User: What surface does this 91-residue minibinder cover on its target, an SCP2 sterol-binding domain-containing protein from Pseudomonadota?

Target: MQDESVLLPGLRKLAQRWEQSGHQLMSRRLEGALGREFRFECHGEEPLFLRLEPNGASVGPALPDRQPHATIAMGAQDWKRVLSGRWSVMTVVLGGRANFPKHERRYIMQLSMVMQALLLLEA

Starting binder: MLSYEEIMKVVEKMVEKRVKEAYEEMKKEPEDEFFVIGNKVAKKLLKESLKFLKEQGLSKKEAMDIALMGLQAYNIGFTAAAKEVKKEKNQ

Co-folded model of the target and the binder:
């Protein structure tokens, strides 16, 4: 039991928070992430997707024949800090620690705001 | 009862205050603590701004919209402050 996924528990937590209350509290600032599929990459594990819909969220293995709206990659330690809520994903992205195609920056900024809101609003 | 413009001014002042707080904390710490500082202060700002906005009688959705606008402005200001502190420490 040594190399458990860094991404999967964190993405499932985000999906759960979205389903429980997040999408019902959405401002227009977060609507840009709806209906979008995001690919998450972490060194040493299979890529995963997160998709947010008005009526729910889904997480799963990234399918090779699907074209995500955006892809974001970080190292495992950075993902651990981001997904635990210790680091803001938005400031990690603005600070240049995340890797993503330049033309996808707008989608990555929208994703980062959604993640920041979901992680900061926990009790 | 505050107008929308007055509410926005209060939120802007909250953002400026928290960016300055993060800047001053980063000056005291090594670079590897900057993101922890940034997130800690961001949480303070989000809680403070949401409380204020709900006290103004805004709906939950309206309050969230303005609070996230402020949080985004904070994130931008924080990033600039972090770059400035890095330059000061490298001199």

Reply: It covers a mostly helical surface, formed by target residues around Met26 to Leu30, Gly85 to Arg97 and Met113 to Leu121, where hydrophobic side chains lie among arginines and other polar groups. The binder meets it with its second and third helices. All structures and binding changes here are computed from modelled interfaces, not measured.

User: Call the best design so far the parent. Do the binder edits Lys61→Glu and Asn75→Gln together leave binding better or worse?

Reply: Worse, by prediction. Both sit on helix 3. Glu61 loses the lysine's contact with target Met26, while Gln75 hydrogen-bonds to target Ser88 and Thr91 in place of Gln116. Either edit could be responsible.

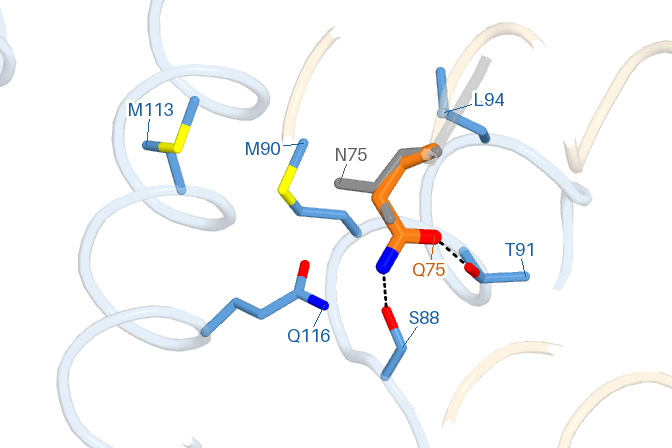
Binder Asn75→Gln, with the old side chain gray and the new one orange, beside target Ser88, Met90, Thr91 and Gln116 in blue. Each close-up shows one of several predicted models, with close polar atoms joined by dashes; the description keeps to bonds found in a majority of the models.

User: How does Asp65→Asn change engagement with the target?

Reply: It leaves predicted engagement about the same, so the parent stays. This helix 3 residue still rests against target Ser27, but without its charge it loses the salt bridges to Arg28 and Arg29. They seem to add little, perhaps because water competes for the charged groups.

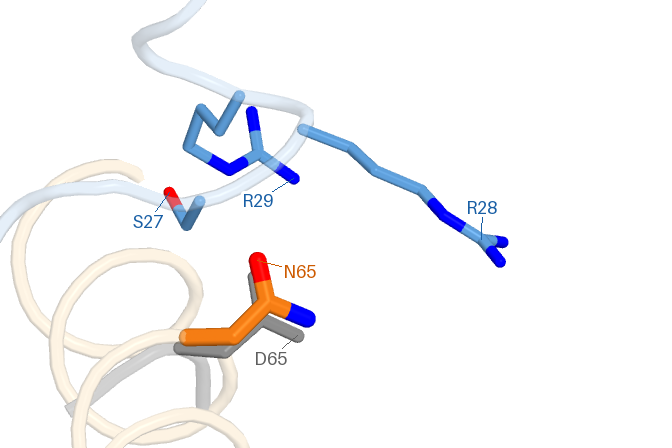
Binder Asp65→Asn beside target Ser27, Arg28 and Arg29.

User: Where does the Ala42→Val design land relative to the parent?

Reply: Far below it in the predictions. Ala42, on helix 2, only grazes target Gln116 and Leu120. A branched side chain may not fit there, but the edited binder cannot be placed reliably on the target, so that is conjecture.

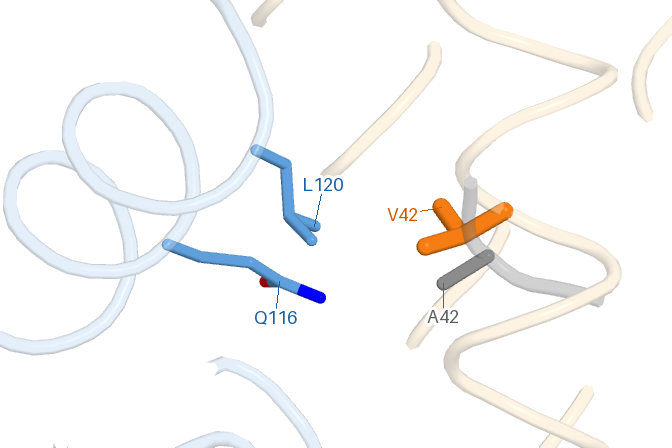
Binder Ala42→Val beside target Gln116 and Leu120.

User: Does Val36→Thr make a better or a worse binder?

Reply: A better one, as modelled, and it becomes the parent. Val36, on helix 2, merely brushes target Arg86 and Trp87. Threonine is similar in size but carries a hydroxyl, and it both lies against Arg86 and hydrogen-bonds to it, which plausibly explains the gain.

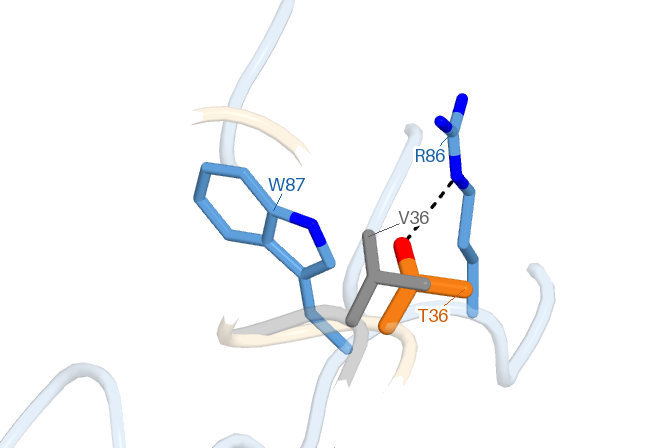
Binder Val36→Thr beside target Arg86 and Trp87.

User: Is binding enhanced by Asn75→Leu?

Reply: No, predicted binding is greatly diminished. Leucine keeps the contact with target Met90 but cannot hydrogen-bond to Gln116, and binder Leu71 also loses touch with that glutamine. Since leucine is roughly asparagine's shape, the polar amide appears to matter.

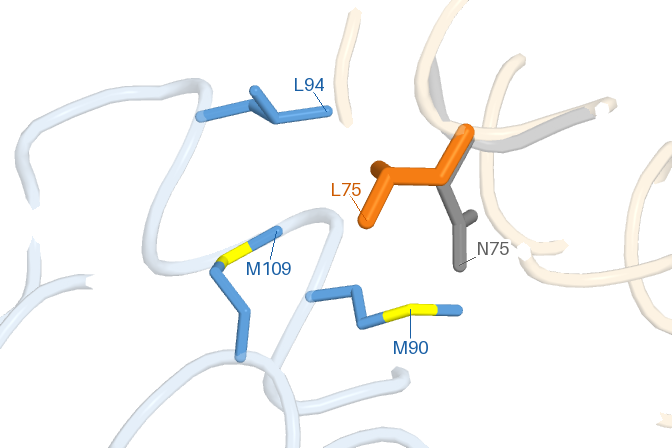
Binder Asn75→Leu beside target Met90, Leu94 and Met109, with the old binder laid onto the new pose.

User: With Phe35→Trp and Thr36→Trp, does the design bind less or more avidly than the parent?

Reply: Far less avidly, by prediction. On helix 2, Phe35 nestles against target Trp87, Thr91, Val92 and Arg97, whereas Trp35 keeps only Trp87 and Thr91. Trp36 still touches target Arg86 but lacks the hydrogen bond, and binder Met69 parts from target Arg29. The larger rings may fit poorly, though their effects cannot be separated.

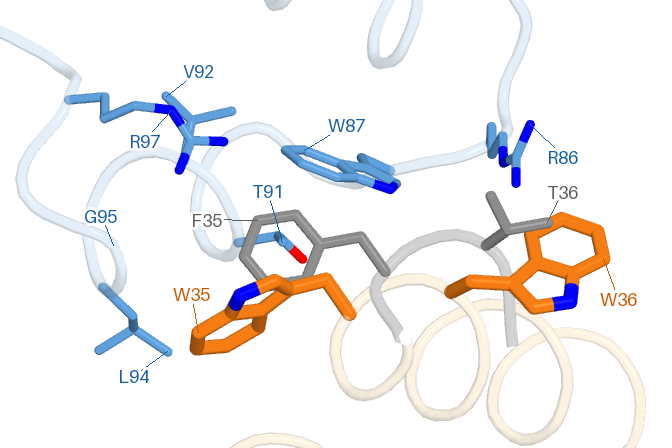
Binder Phe35→Trp and Thr36→Trp beside target Arg86, Trp87, Thr91, Val92 and Arg97.

User: Tell me whether Lys60→Glu with Thr79→Val leaves binding better or worse.

Reply: Better in the model, and both helix 3 edits pass into the parent. Position 60 only skims target Gln24 before and after. Val79 keeps threonine's contact with target Leu94 and adds Thr91. A methyl in place of a hydroxyl may suit that patch, but the charge reversal at 60 could also contribute.

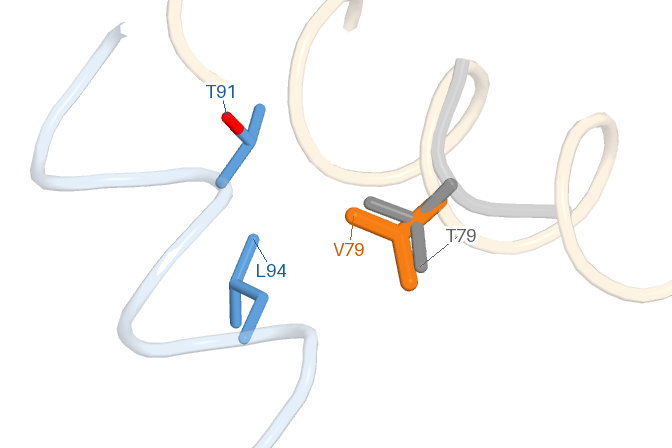
Binder Thr79→Val beside target Thr91 and Leu94.

User: How do Leu71→Glu and Asn75→Leu change engagement?

Reply: They sharply weaken predicted engagement. On helix 3, Glu71 hydrogen-bonds to target Gln116, which Leu71 leans against. Leu75 loses asparagine's bond to that glutamine and hardly reaches target Met90. New hydrogen bonds from binder Asn39 and Lys43 do not rescue the design. Asn75→Leu is damaging alone, so the part played by Glu71 is unclear.

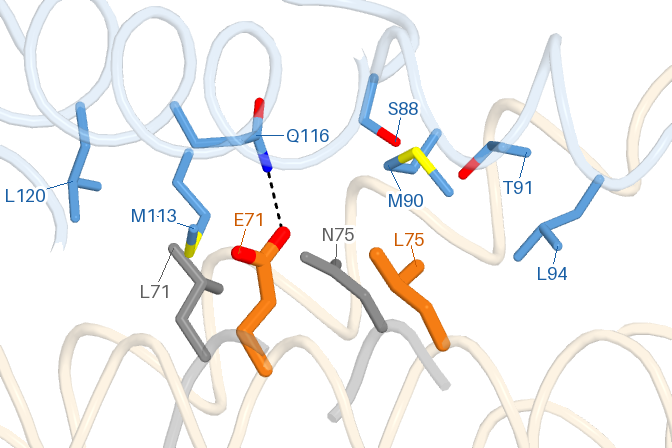
Binder Leu71→Glu and Asn75→Leu beside target Met90, Thr91, Met113 and Gln116.

User: Where does Asn39→Ile land relative to the parent?

Reply: Far below it, as computed. From helix 2, Asn39 lies along the target's Arg86 to Ser88 loop and hydrogen-bonds to the backbone of Gly85. Isoleucine keeps the loop packing and adds target Leu120, but loses that bond, and the parent's hydrogen bond from binder Thr36 to target Trp87 also goes. This loop apparently needs polar partners.

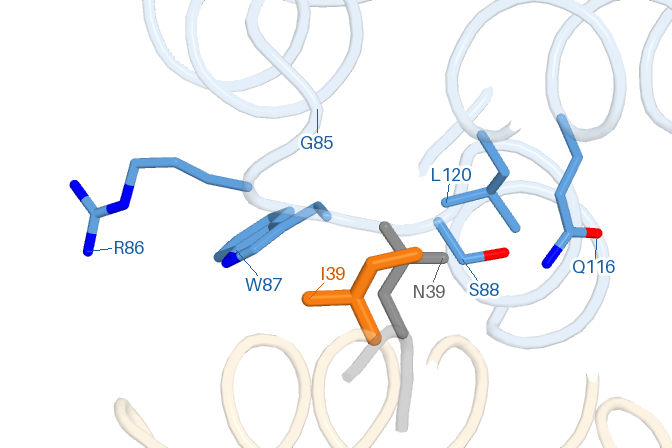
Binder Asn39→Ile beside target Gly85, Arg86, Trp87, Ser88 and Leu120.

User: Does Asn75→Tyr give a better or a worse binder?

Reply: A much worse one, by prediction. Tyrosine retains the contact with target Met90 and a hydrogen bond to Gln116, even adding one to Ser88, so its own contacts do not explain the drop. Its bulk may shift the binder, since Thr36 loses its bond to target Trp87 and binder Met64 leaves target Gln24.

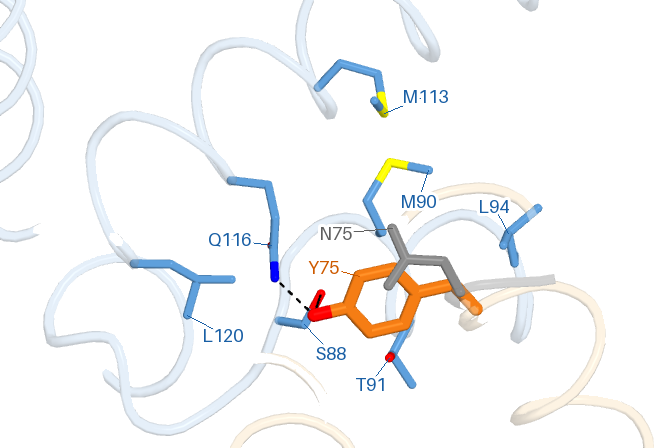
Binder Asn75→Tyr beside target Ser88, Met90 and Gln116.

User: Does Leu68→Lys enhance binding?

Reply: No, modelled binding falls steeply. Leu68, on helix 3, sits against target Leu30 and Met113. The lysine design has no trustworthy placement, so its contacts are unknown, but burying a charge among those hydrophobic side chains is probably costly.

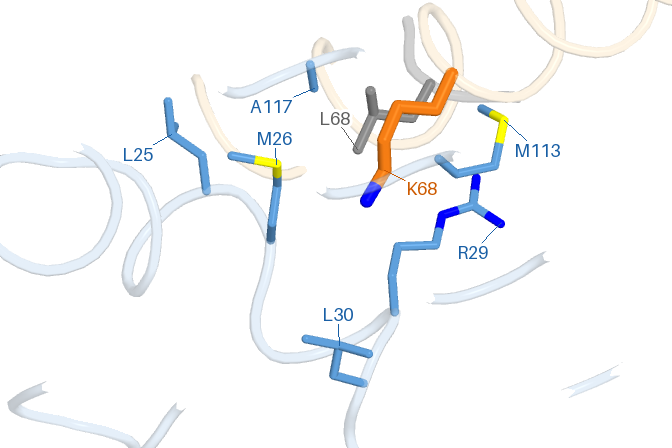
Binder Leu68→Lys beside target Met26, Arg29, Leu30 and Met113.

User: Does the design with Met69→Trp and Asn75→Ile bind less or more avidly?

Reply: Much less avidly, the model predicts. Met69, on helix 3, rests on target Arg29, which tryptophan scarcely reaches. Ile75 touches target Met90 but cannot bond to Gln116, and binder Leu68 moves from target Leu30 toward Met26 and Arg29. The loss fits the other edits at 75, although Trp69 may share the blame.

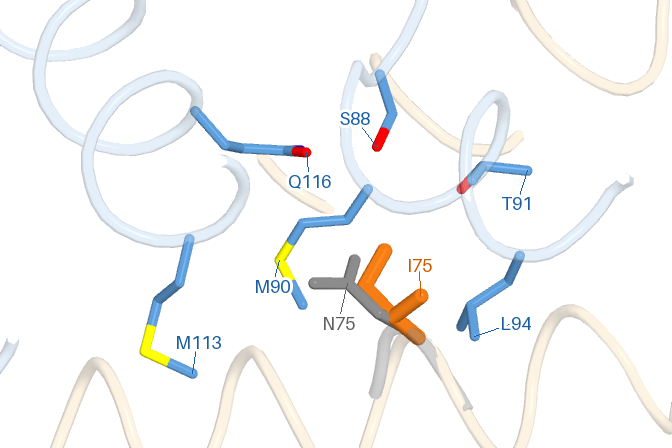
Binder Asn75→Ile beside target Met90, Thr91 and Gln116.

User: Does Leu68→Asn leave binding better or worse than the parent's?

Reply: Far worse, as predicted. Leucine's packing against target Leu30 and Met113 gives way to glancing contact with Ser27, Leu30 and Ala117. A neutral polar residue fares badly here just as lysine does, suggesting that the site needs hydrophobic bulk.

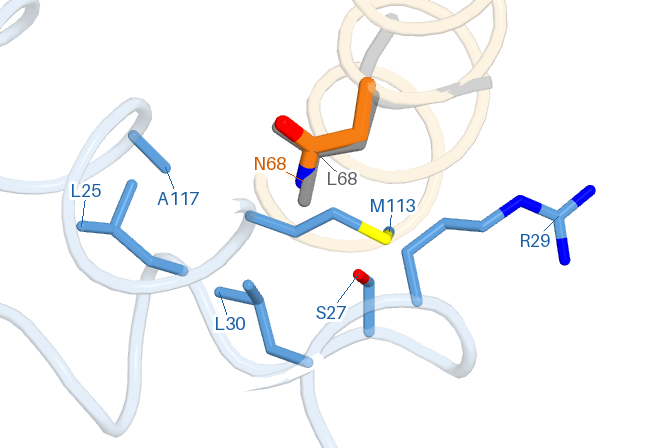
Binder Leu68→Asn beside target Ser27, Leu30, Met113 and Ala117.

User: How does Asn75→Val change engagement?

Reply: It greatly weakens computed engagement. Valine touches target Thr91 and Leu94 as well as Met90, but gives up the hydrogen bond to Gln116. Taken with leucine and tyrosine, this suggests that position 75 needs a side chain that is both compact and polar.

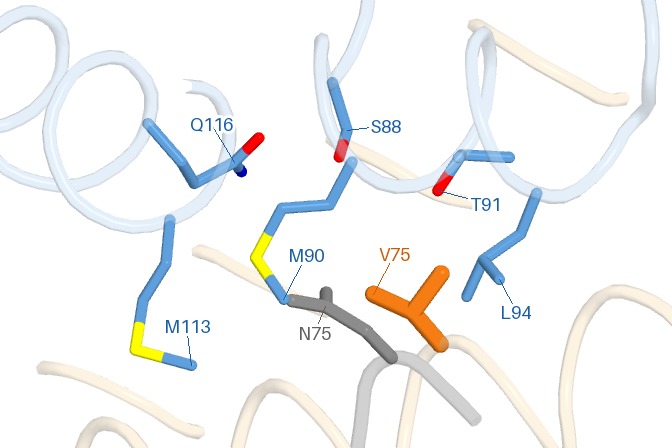
Binder Asn75→Val beside target Met90, Thr91, Leu94 and Gln116.

User: Where does Glu33→Ala land against the parent?

Reply: On par in the predictions, and the parent keeps Glu33. This helix 2 glutamate forms a salt bridge with target Arg86, while alanine makes no lasting contact. As at binder position 65, the charge pairing seems dispensable.

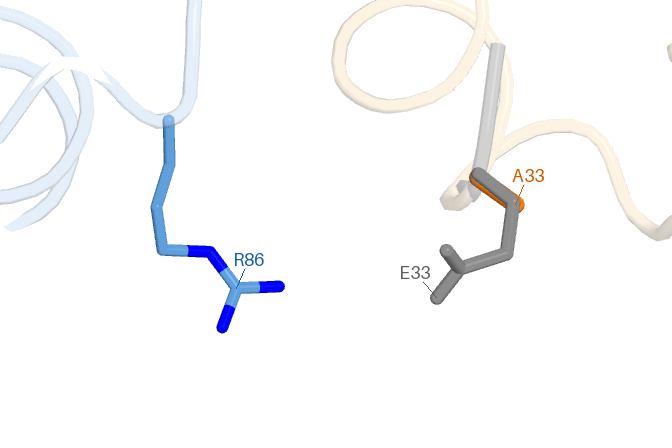
Binder Glu33→Ala beside target Arg86.

User: Does Leu46→Lys turn this into a better or a worse binder?

Reply: A far worse binder, as modelled. Leu46, on helix 2, meets target Leu120 and Leu121, whereas lysine holds only Leu120. Binder Met64 and Leu71 also lose target Gln24 and Gln116, respectively. A charged tip is probably a poor match for this leucine patch.

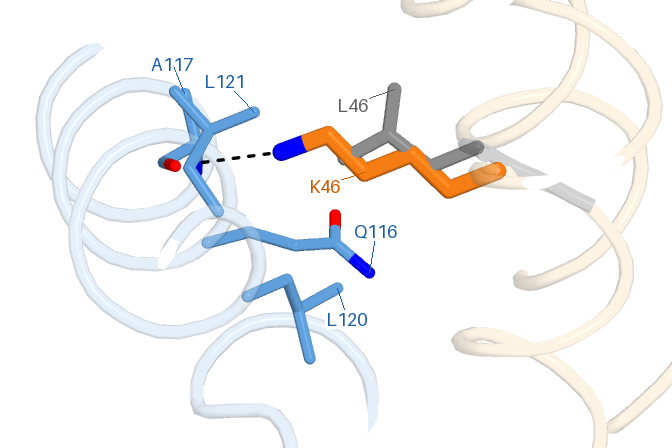
Binder Leu46→Lys beside target Leu120 and Leu121.

User: Is binding enhanced by Met64→Asn?

Reply: No, it is predicted to diminish. Met64 reaches from helix 3 to target Gln24, Leu25 and Leu121. The shorter asparagine trades that packing for a hydrogen bond to the Gln24 backbone, which apparently does not repay the lost hydrophobic contact.

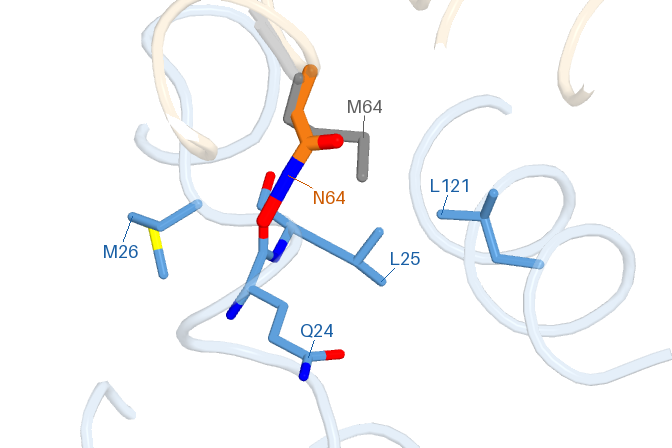
Binder Met64→Asn beside target Gln24, Leu25 and Leu121.

User: Does the Lys61→Met design bind less or more avidly than the parent?

Reply: More avidly, by prediction, and it becomes the parent. Lys61 only brushes target Met26 in the outgoing parent, whereas Met61 settles against target Arg28. Binder Asp65 gains a salt bridge to that arginine and binder Asn39 a hydrogen bond to target Gln116, while some nearby packing is rearranged or lost. Removing a positive charge near Arg28 may ease repulsion and allow closer contact.

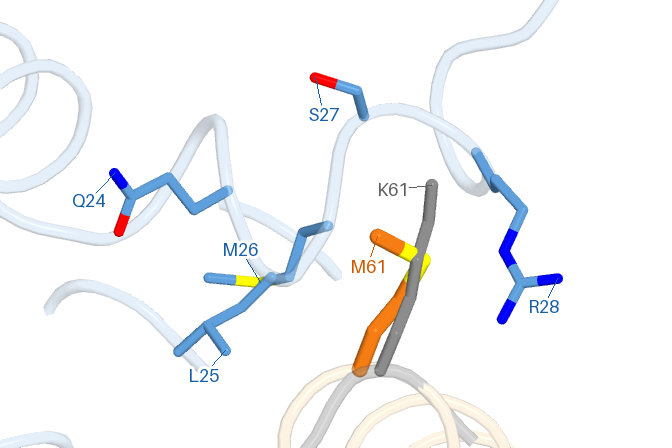
Binder Lys61→Met beside target Met26, Ser27 and Arg28.

User: Which design is best overall?

Reply: The one carrying Val36→Thr, Lys60→Glu, Lys61→Met and Thr79→Val. It is predicted to bind far better than the starting binder, and its interface is modelled with confidence.

Its sequence: MLSYEEIMKVVEKMVEKRVKEAYEEMKKEPEDEFFTIGNKVAKKLLKESLKFLKEQGLSEMEAMDIALMGLQAYNIGFVAAAKEVKKEKNQ

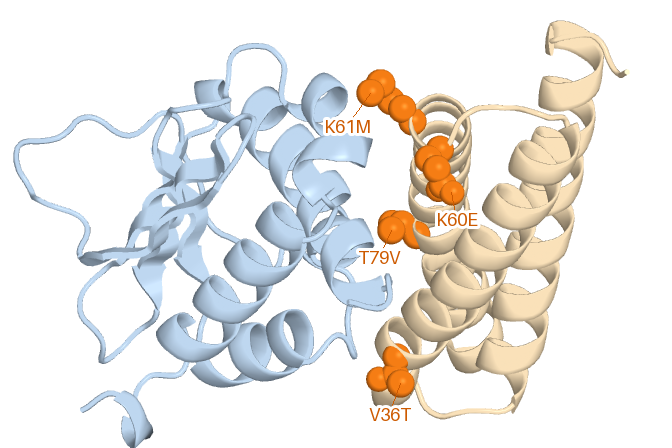
The whole final complex, with the target pale blue, the binder pale orange and the side chains that differ from the start as orange spheres.

User: What does this target want from a binder?

Reply: The predictions favor hydrophobic packing combined with compact hydrogen-bonding side chains. Binder Leu46 and Met64 cover the target's Leu120, Leu121 and Leu25, binder Leu68 lies against target Met113, and binder Phe35 meets target Trp87 and Val92. Among the binder's polar residues, Asn39 bonds to the target's Gly85 backbone, Thr36 to the adjoining loop and Asn75 to target Gln116. Methionine is favored at binder position 61, beside target Arg28, while Val79 and Glu60 are supported only as a pair.

The salt bridges from binder Glu33 and Asp65 each appear optional. The predictions argue against charged or polar replacements at binder positions 46, 64 and 68, valine in place of the small Ala42, and paired tryptophans at 35 and 36. They also disfavor trading Asn39 or Asn75 for a hydrophobic or bulky side chain, even one that touches more of the target.